A lysine projecting from a helix is the most distinctive residue of this site on the DUF4258 domain-containing protein from the Microgenomates group. Around it lie further lysines, a patch of leucines and a few strands. The binder is an 81-residue minibinder. All structures and effects on binding described here come from computation rather than measurement.

Target sequence: MIKKNMKAIYTNHAEKKLNLLKLSKIKVNKKIIEKIISNPLHKDTVSDYPKIIASGILDKNHIIRIVYKIENDIITVITCYPAQKGRYFI

Starting binder: SKLKEAVRNLSIPELRVLAILAGPEPPPSDEEFERFAEENGISPEAMIKRFAKLMNEEGVPIEDFPLLVRKVLAAKEAAAN

Co-folded model of the target and the binder:
């Protein structure tokens, strides 16, 4: 069971990526990131182990992928990036 | 285009910083990334502003930009070797 009060922190790199997305008019913020981590469309625990990649809906054609890790009940968001829908699920 | 020309005019260290900022791969650590940028006189914040502006002006989707950067970097690295 995922704890409701689990803390999320962001690396400097993750902060820069969020700023790039905002300046490129992609509407993603920390609230959206944390919502996706809590209830992802897809969760990849293998490809970049021990880092986890959570995917969530961004718009009709795109998803957002979030790379994070969990240590000592703290979520650390490392990066995020948009991708085409279907690229990582089918 | 102005975006493509701007990317082609970047140095290899600048392209490496931009590839991390625009691409899916995280840096090894924040400290190492920031040190690399500082040692080469690179401001990641300035790069974000400049290239986001160019992408918006030319209507280039953000998901297409990392491929351009990686392609230019690979070509310059091959030429340097």
């Amino acid at each position: 069971m995922i704890k409701k009060n689990m803390k999320a922190i962001y690396t400097n790199h993750a902060e820069k990526k969020l700023n790039l997305l905002k300046l490129s008019k992609i509407k993603v913020n920390k609230k959206i990131i944390e919502k996706i981590i809590s209830n992802p469309l897809h969760k990849d625990t293998v490809s970049d182990y021990p880092k986890i990649i959570a995917s969530g809906i961004l718009d009709k054609n795109h998803i957002i992928r979030i790379v994070y890790k969990i240590e000592n009940d703290i979520i650390t968001v490392i990066t995020c990036y948009p991708a085409q829908k279907g690229r990582y699920f089918i | 285009s102005k975006l493509k020309e701007a990317v082609r005019n970047l140095s290899i260290p600048e392209l490496r910083v931009l590839a991390i900022l625009a691409g899916p791969e995280p840096p090894p650590s924040d400290e190492e990334f920031e040190r690399f940028a500082e040692e080469n006189g690179i401001s990641p914040e300035a790069m974000i502003k400049r290239f986001a502006k160019l992408m918006n002006e030319e209507g280039v989707p953000i998901e297409d930009f990392p491929l351009l950067v990686r392609k230019v970097l690979a070509a310059k690295e091959a030429a340097a070797n």

The lysine is the target's Lys16, which initially forms salt bridges with the binder's Glu34 and Glu45. Each trial mutates the binder and is compared with the template, the best design up to that point.

## Trial 1: position 34

Lysine in place of Glu34, in the binder's third helix, is predicted to weaken binding greatly. The glutamate pairs with the target's Lys16, whereas the variant has no reliable bound structure. Repulsion between two positive side chains is the likely cause. The starting design remains the template.

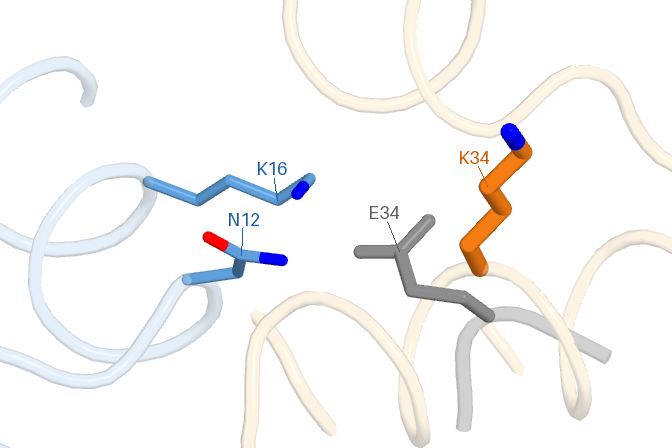
Lysine in place of Glu34, overlaid on the template's pose near the target's Asn12 and Lys16, with the old side chain gray, the new one orange and target residues blue. Only one of the repeated predictions is pictured each time, with dashes for its possible hydrogen bonds; some don't hold up in repeat predictions, and the text doesn't count them.

## Trial 2: position 25

With alanine in place of Glu25, the design comes out far behind in the prediction and cannot be docked with confidence. This loop glutamate only grazes the target's His13, so its contacts do not explain the loss.

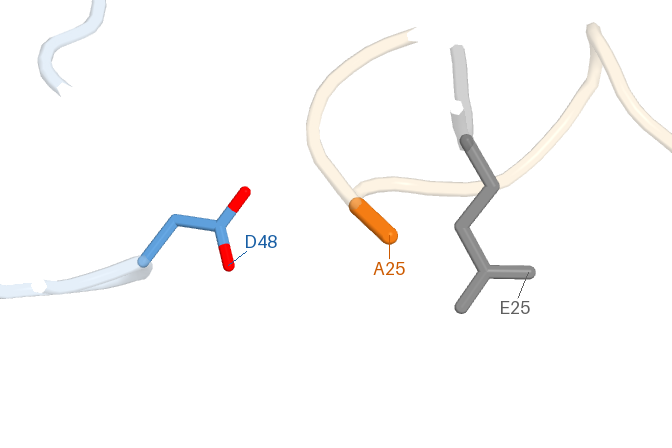
Alanine in place of Glu25, overlaid on the template's pose, with the target's Asp48.

## Trial 3: position 52

Leucine in place of Ala52, in the fourth helix, is predicted to destabilize the complex. Alanine rests against the target's Leu23, and leucine also reaches Leu20 and Ser24. However, the binder's Leu21 and Pro44 lose contact with the target's Lys16, and a backbone hydrogen bond to Lys17 disappears. The extra bulk may push the binder out of position.

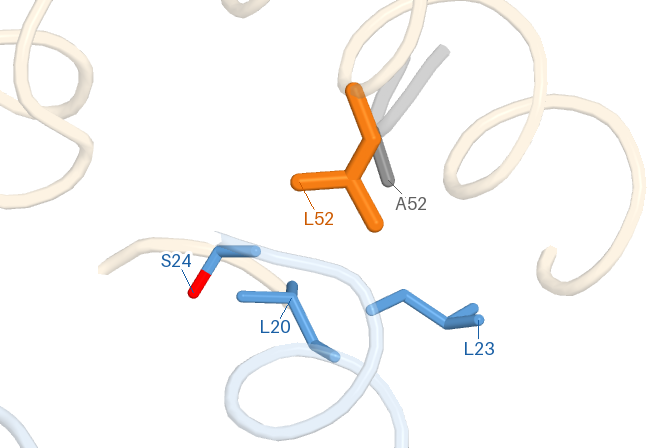
Leucine in place of Ala52, with the target's Leu20, Leu23 and Ser24.

## Trial 4: positions 21, 30 and 62

Asparagine in place of Leu21, serine in place of Asp30 and valine in place of Ile62 are together predicted to be very harmful. In the template, these residues respectively lie against the target's Lys16, hydrogen-bond to the backbone of Asn12 and His13, and cover a largely hydrophobic patch around Leu20. No dependable pose remains, and the blame cannot be apportioned.

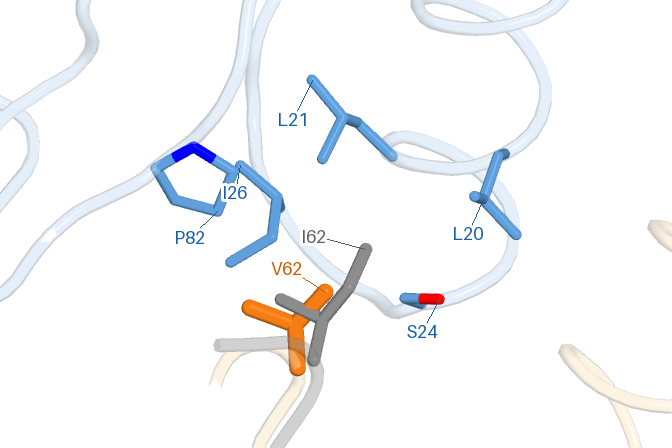
Valine in place of Ile62, with the target's Leu20, Leu21, Ser24, Ile26 and Pro82.

## Trial 5: position 45

A large weakening of binding is predicted for threonine in place of Glu45, in the fourth helix. Short and neutral, threonine cannot reproduce the salt bridge to the target's Lys16, which may be why the binder's placement becomes uncertain.

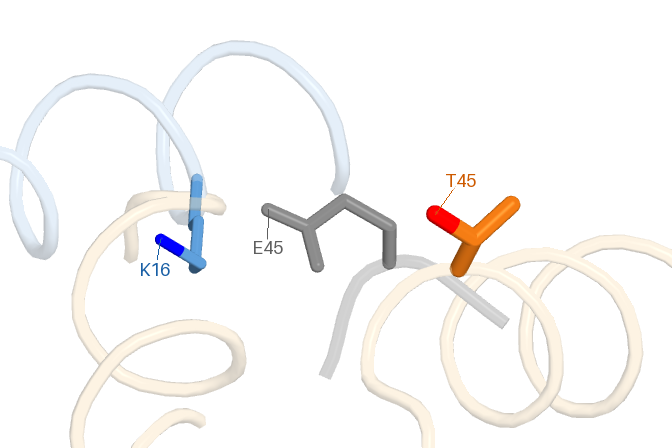
Threonine in place of Glu45, overlaid on the template's pose, with the target's Lys16.

## Trial 6: positions 22, 27 and 62

Glutamate in place of Ala22, tyrosine in place of Pro27 and asparagine in place of Ile62 are predicted to destabilize the complex severely. Ala22 only brushes the target, Pro27 leans on its His13, and Ile62 covers its hydrophobic patch. The variant yields no trustworthy pose. Polar asparagine seems ill suited to that patch, but any of the three could be responsible.

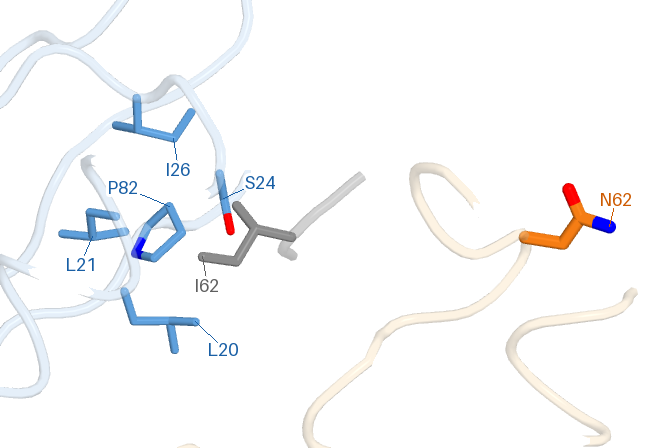
Asparagine in place of Ile62, overlaid on the template's pose, with the target's Leu20, Leu21, Ser24, Ile26 and Pro82.

## Trial 7: position 25

Valine in place of Glu25 comes out far behind in the prediction. As with alanine, a faint contact with the target's His13 gives way to an uncertain pose. Both mutations remove a negative charge, which perhaps matters beside such a lysine-rich target.

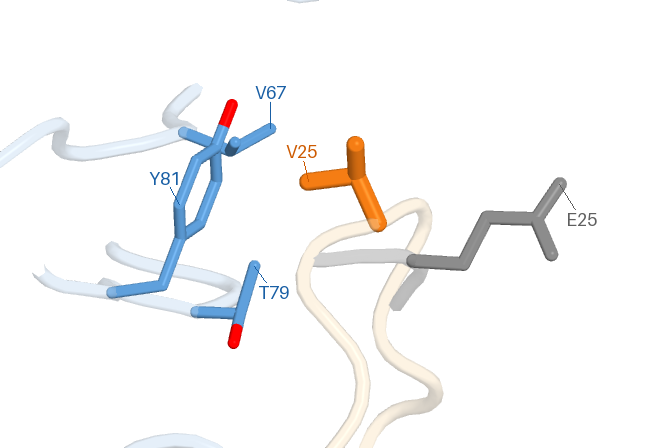
Valine in place of Glu25, overlaid on the template's pose, with the target's Val67, Thr79 and Tyr81.

## Trial 8: position 21

Arginine in place of Leu21, in the second helix, is predicted to be highly harmful. The leucine lies against the target's Lys16 and hydrogen-bonds through its backbone to Lys17. Arginine leaves no reliable complex, plausibly because it brings positive charge to two lysines.

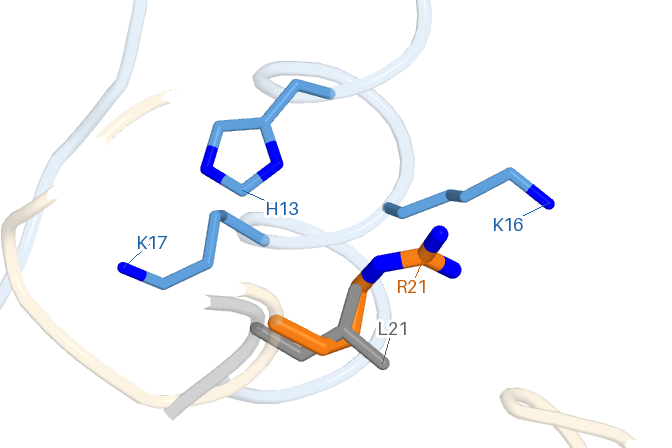
Arginine in place of Leu21, with the target's His13, Lys16 and Lys17.

## Trial 9: position 34

Aspartate in place of Glu34 is predicted to strengthen binding. The salt bridge to the target's Lys16 persists, and the binder's Pro26, Phe33 and Ile48 gain contacts with His13, Lys16 and Asn19, respectively. The binder's Leu21 loses its hydrogen bond to the target's Lys17, and Ile62 leaves Ser24. The shorter acid may let the surfaces settle together more favorably. This variant becomes the template.

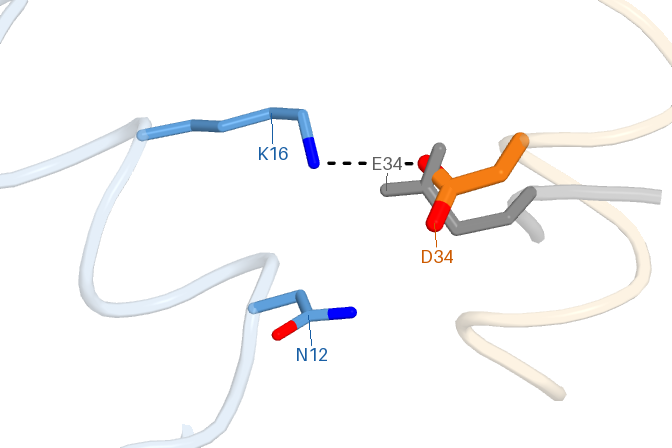
Aspartate in place of Glu34, with the target's Asn12 and Lys16.

## Trial 10: positions 48, 56 and 62

The combination of alanine in place of Ile48, lysine in place of Asn56 and methionine in place of Ile62 comes out behind in the prediction. Of the target's Lys16, Asn19 and Leu20, alanine retains only Leu20. Lysine gives up the hydrogen bond to the target's Leu23 backbone and touches the like-charged Lys25. Methionine adds a contact with Leu20, apparently too little to compensate.

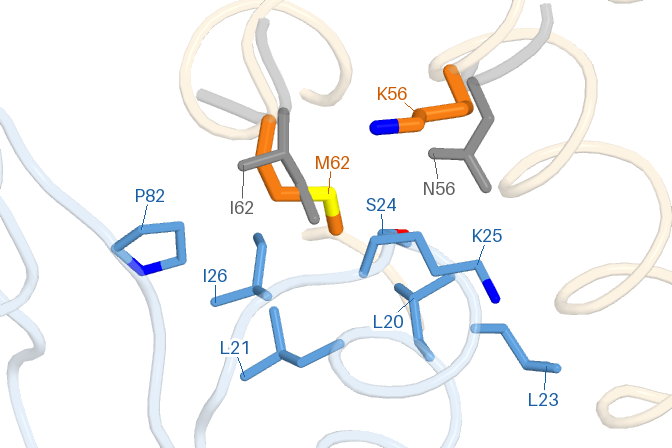
Methionine in place of Ile62 and lysine in place of Asn56, with target residues including Leu20, Leu23, Lys25 and Ile26.

## Trial 11: position 50

Lysine in place of Arg50, in the fourth helix, is predicted to be harmless. The charge is conserved, and neither side chain makes lasting contact with the target. The template stays as it is.

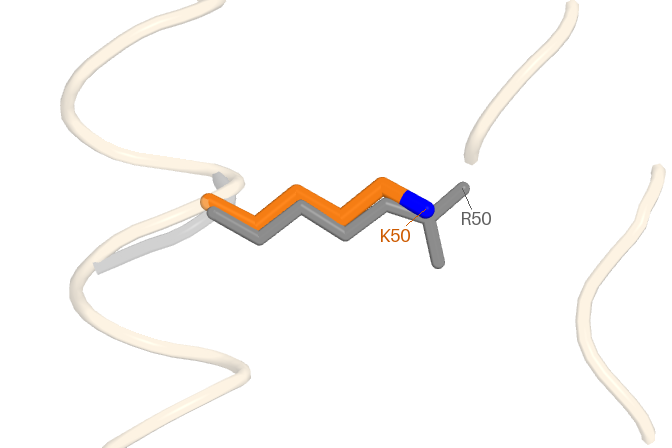
Lysine in place of Arg50, with no target residue close enough to draw.

## Trial 12: position 61

Histidine in place of Pro61 comes out level in the prediction and is not retained. Neither residue engages the target steadily from this loop. The binder's Pro26 and Asn56 lose contacts with the target's His13 and Ser24 at no apparent cost.

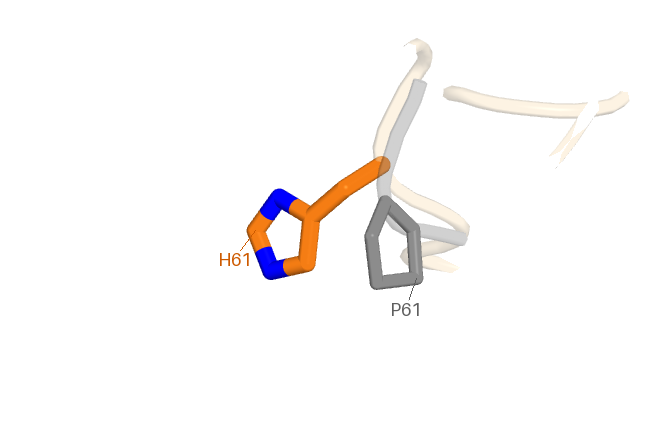
Histidine in place of Pro61, with no target residue near enough to show.

## Trial 13: positions 21, 23 and 26

Isoleucine in place of Leu21, tyrosine in place of Gly23 and glutamine in place of Pro26 are predicted to weaken binding sharply. Position 21 leaves the target's Lys16, position 23 loses its backbone hydrogen bond to Lys17, and position 26 parts from His13, Ile78 and Thr79. Glycine and proline have unusual backbone preferences, so replacing them may reshape the loop, though no mutation is isolated here.

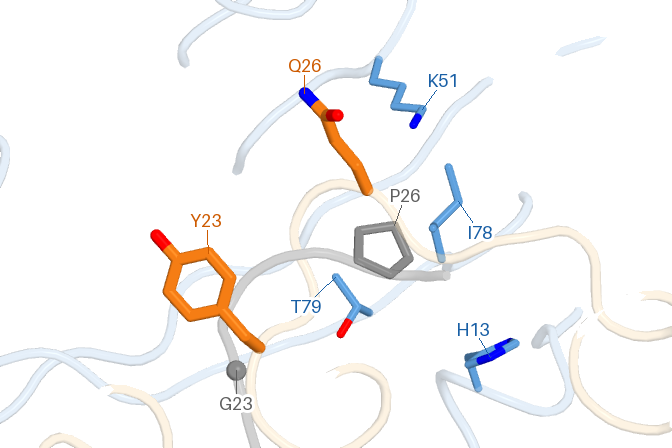
Glutamine in place of Pro26 and tyrosine in place of Gly23, with the target's His13, Lys51, Ile78 and Thr79.

## Trial 14: positions 34, 44 and 61

Glutamate in place of Asp34, threonine in place of Pro44 and aspartate in place of Pro61 are jointly predicted to be harmless, and the template stands. The salt bridge to the target's Lys16 survives, threonine adds a hydrogen bond to that lysine, and aspartate forms one with His62. The binder's Glu63 shifts from the target's His62 to Ala83 and Gln84. These gains may simply offset the return to glutamate.

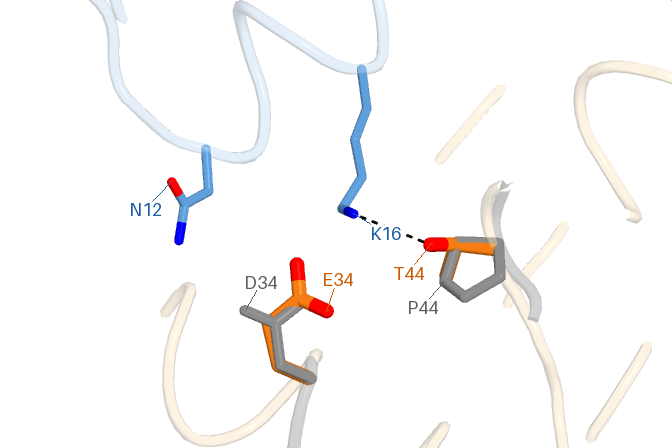
Glutamate in place of Asp34 and threonine in place of Pro44, with the target's Asn12 and Lys16.

## Trial 15: positions 28, 58 and 61

Aspartate in place of Pro28, aspartate in place of Glu58 and histidine in place of Pro61 are predicted to stabilize the complex. Neither aspartate touches the target steadily, but histidine now lies against its Ile26 and His62, and the binder's Glu63 reaches Pro82, Ala83 and Gln84. A few contacts elsewhere lapse. Histidine alone made no difference, so the gain seems to need at least one aspartate, perhaps through loop shape or added negative charge. All three mutations enter the template.

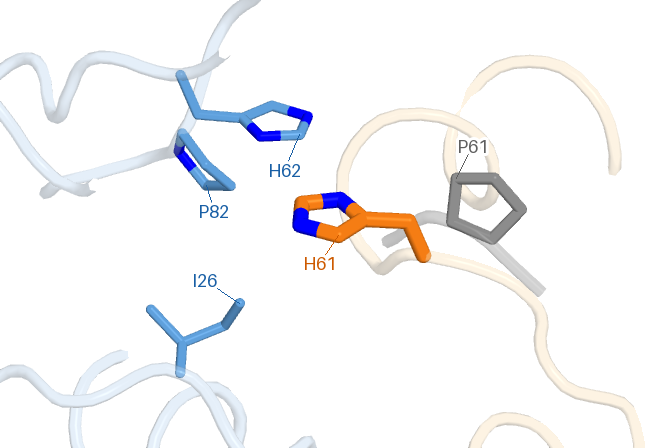
Histidine in place of Pro61, with the target's Ile26, His62 and Pro82.

## Trial 16: position 22

Glutamate in place of Ala22, in the second helix, is predicted to be harmful. Alanine skims the target's Lys17 and Leu20, while glutamate presses on Leu20 without forming a salt bridge. The binder's Asp30 also loses its hydrogen bond to the target's His13. A charged group probably fits poorly against the leucine.

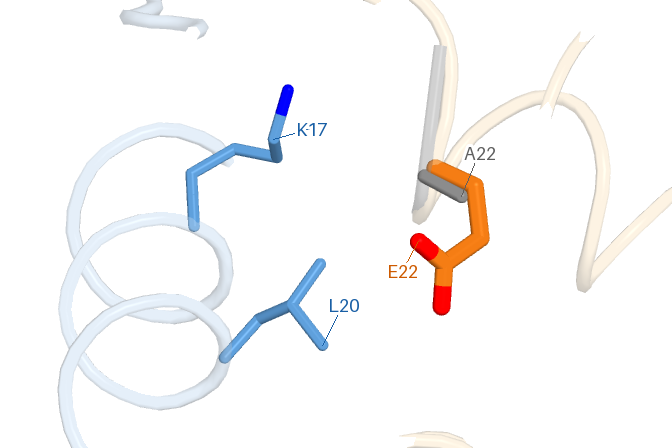
Glutamate in place of Ala22, with the target's Lys17 and Leu20.

## Trial 17: position 48

With lysine in place of Ile48, the complex is predicted to be strongly destabilized, and no convincing pose emerges. Isoleucine spans the target's Lys16, Asn19 and Leu20. Lysine presumably spoils that hydrophobic fit while repelling Lys16.

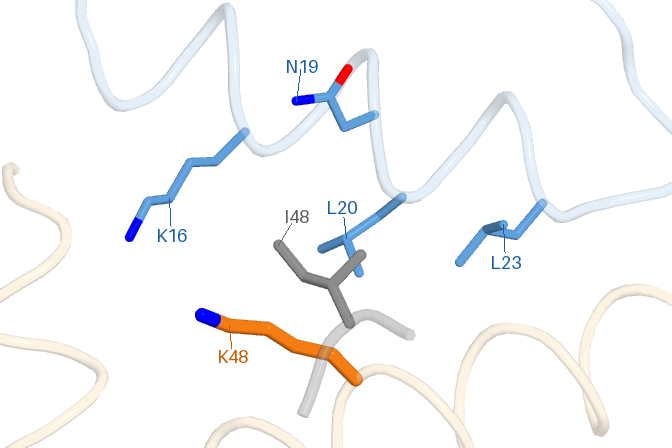
Lysine in place of Ile48, with the target's Lys16, Asn19, Leu20 and Leu23.

## Trial 18: positions 27, 52 and 56

Threonine in place of Pro27, serine in place of Ala52 and serine in place of Asn56 come out far behind in the prediction. The first two keep their contacts with the target's His13 and Leu23. Position 56 trades its hydrogen bond to the Leu23 backbone for one to Lys25, and the binder's His61 leaves the target's Ile26. These modest shifts do not fully explain so large a loss.

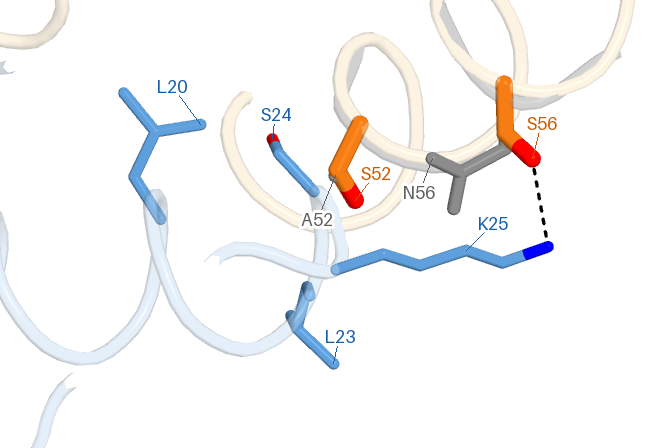
Serines in place of Ala52 and Asn56, with the target's Leu20, Leu23, Ser24 and Lys25.

## Trial 19: positions 24, 34 and 49

Leucine in place of Pro24, glutamate in place of Asp34 and glutamine in place of Lys49 are predicted to weaken binding greatly, leaving no credible pose. In the template, these residues respectively rest on the target's Tyr81, pair with Lys16 and graze Leu23. Since Glu34 is tolerated in other designs, the loss of the loop proline is a reasonable but unproven suspect.

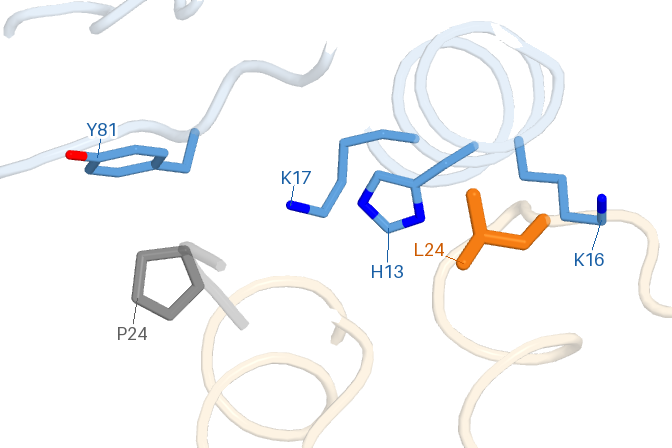
Leucine in place of Pro24, overlaid on the template's pose, with the target's His13, Lys16, Lys17 and Tyr81.

## The resulting design

The best design is that of trial 15, carrying Asp28, Asp34, Asp58 and His61. It comes out far ahead of the starting binder in the prediction, with a confidently modelled interface.

Final binder: SKLKEAVRNLSIPELRVLAILAGPEPPDSDEEFDRFAEENGISPEAMIKRFAKLMNEDGVHIEDFPLLVRKVLAAKEAAAN

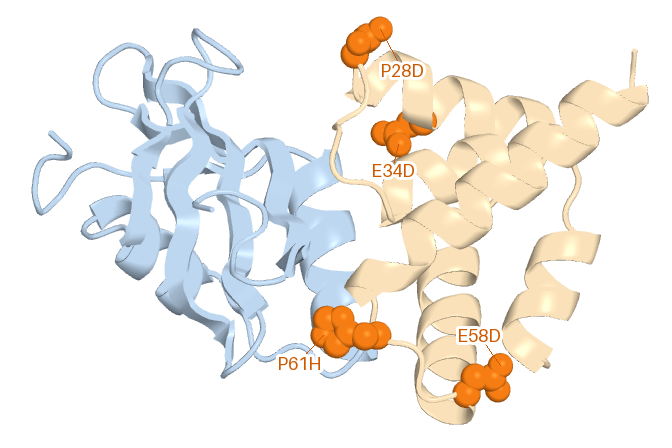
The whole final complex, with the target pale blue, the binder pale orange and the side chains that differ from the start as orange spheres.

## What the target wants

The predictions favor surrounding the target's Lys16 with negative charge and nonpolar packing: an acid at binder position 34, preferably aspartate, together with Leu21, Pro44 and Ile48. Lysine or arginine is disfavored at positions 21, 34 and 48. Glu25 and Glu45 also appear worth keeping, although neither is a main contact in the final model.

Along the target's leucine patch, the models favor hydrophobic binder residues of fitting size: isoleucine at 48 and 62, and alanine at 22 and 52. Glutamate at 22 and leucine at 52 fare worse despite making more contact themselves.

The remaining preferences are less certain because they rest on combined mutations. The binder's loop of Gly23, Pro24, Pro26 and Pro27 seems best preserved, as do Asp30 and Asn56, which hydrogen-bond to the target's backbone. At the edge, beside the target's Ile26 and His62, the predictions favor histidine at binder position 61 when it is accompanied by Asp28 and Asp58.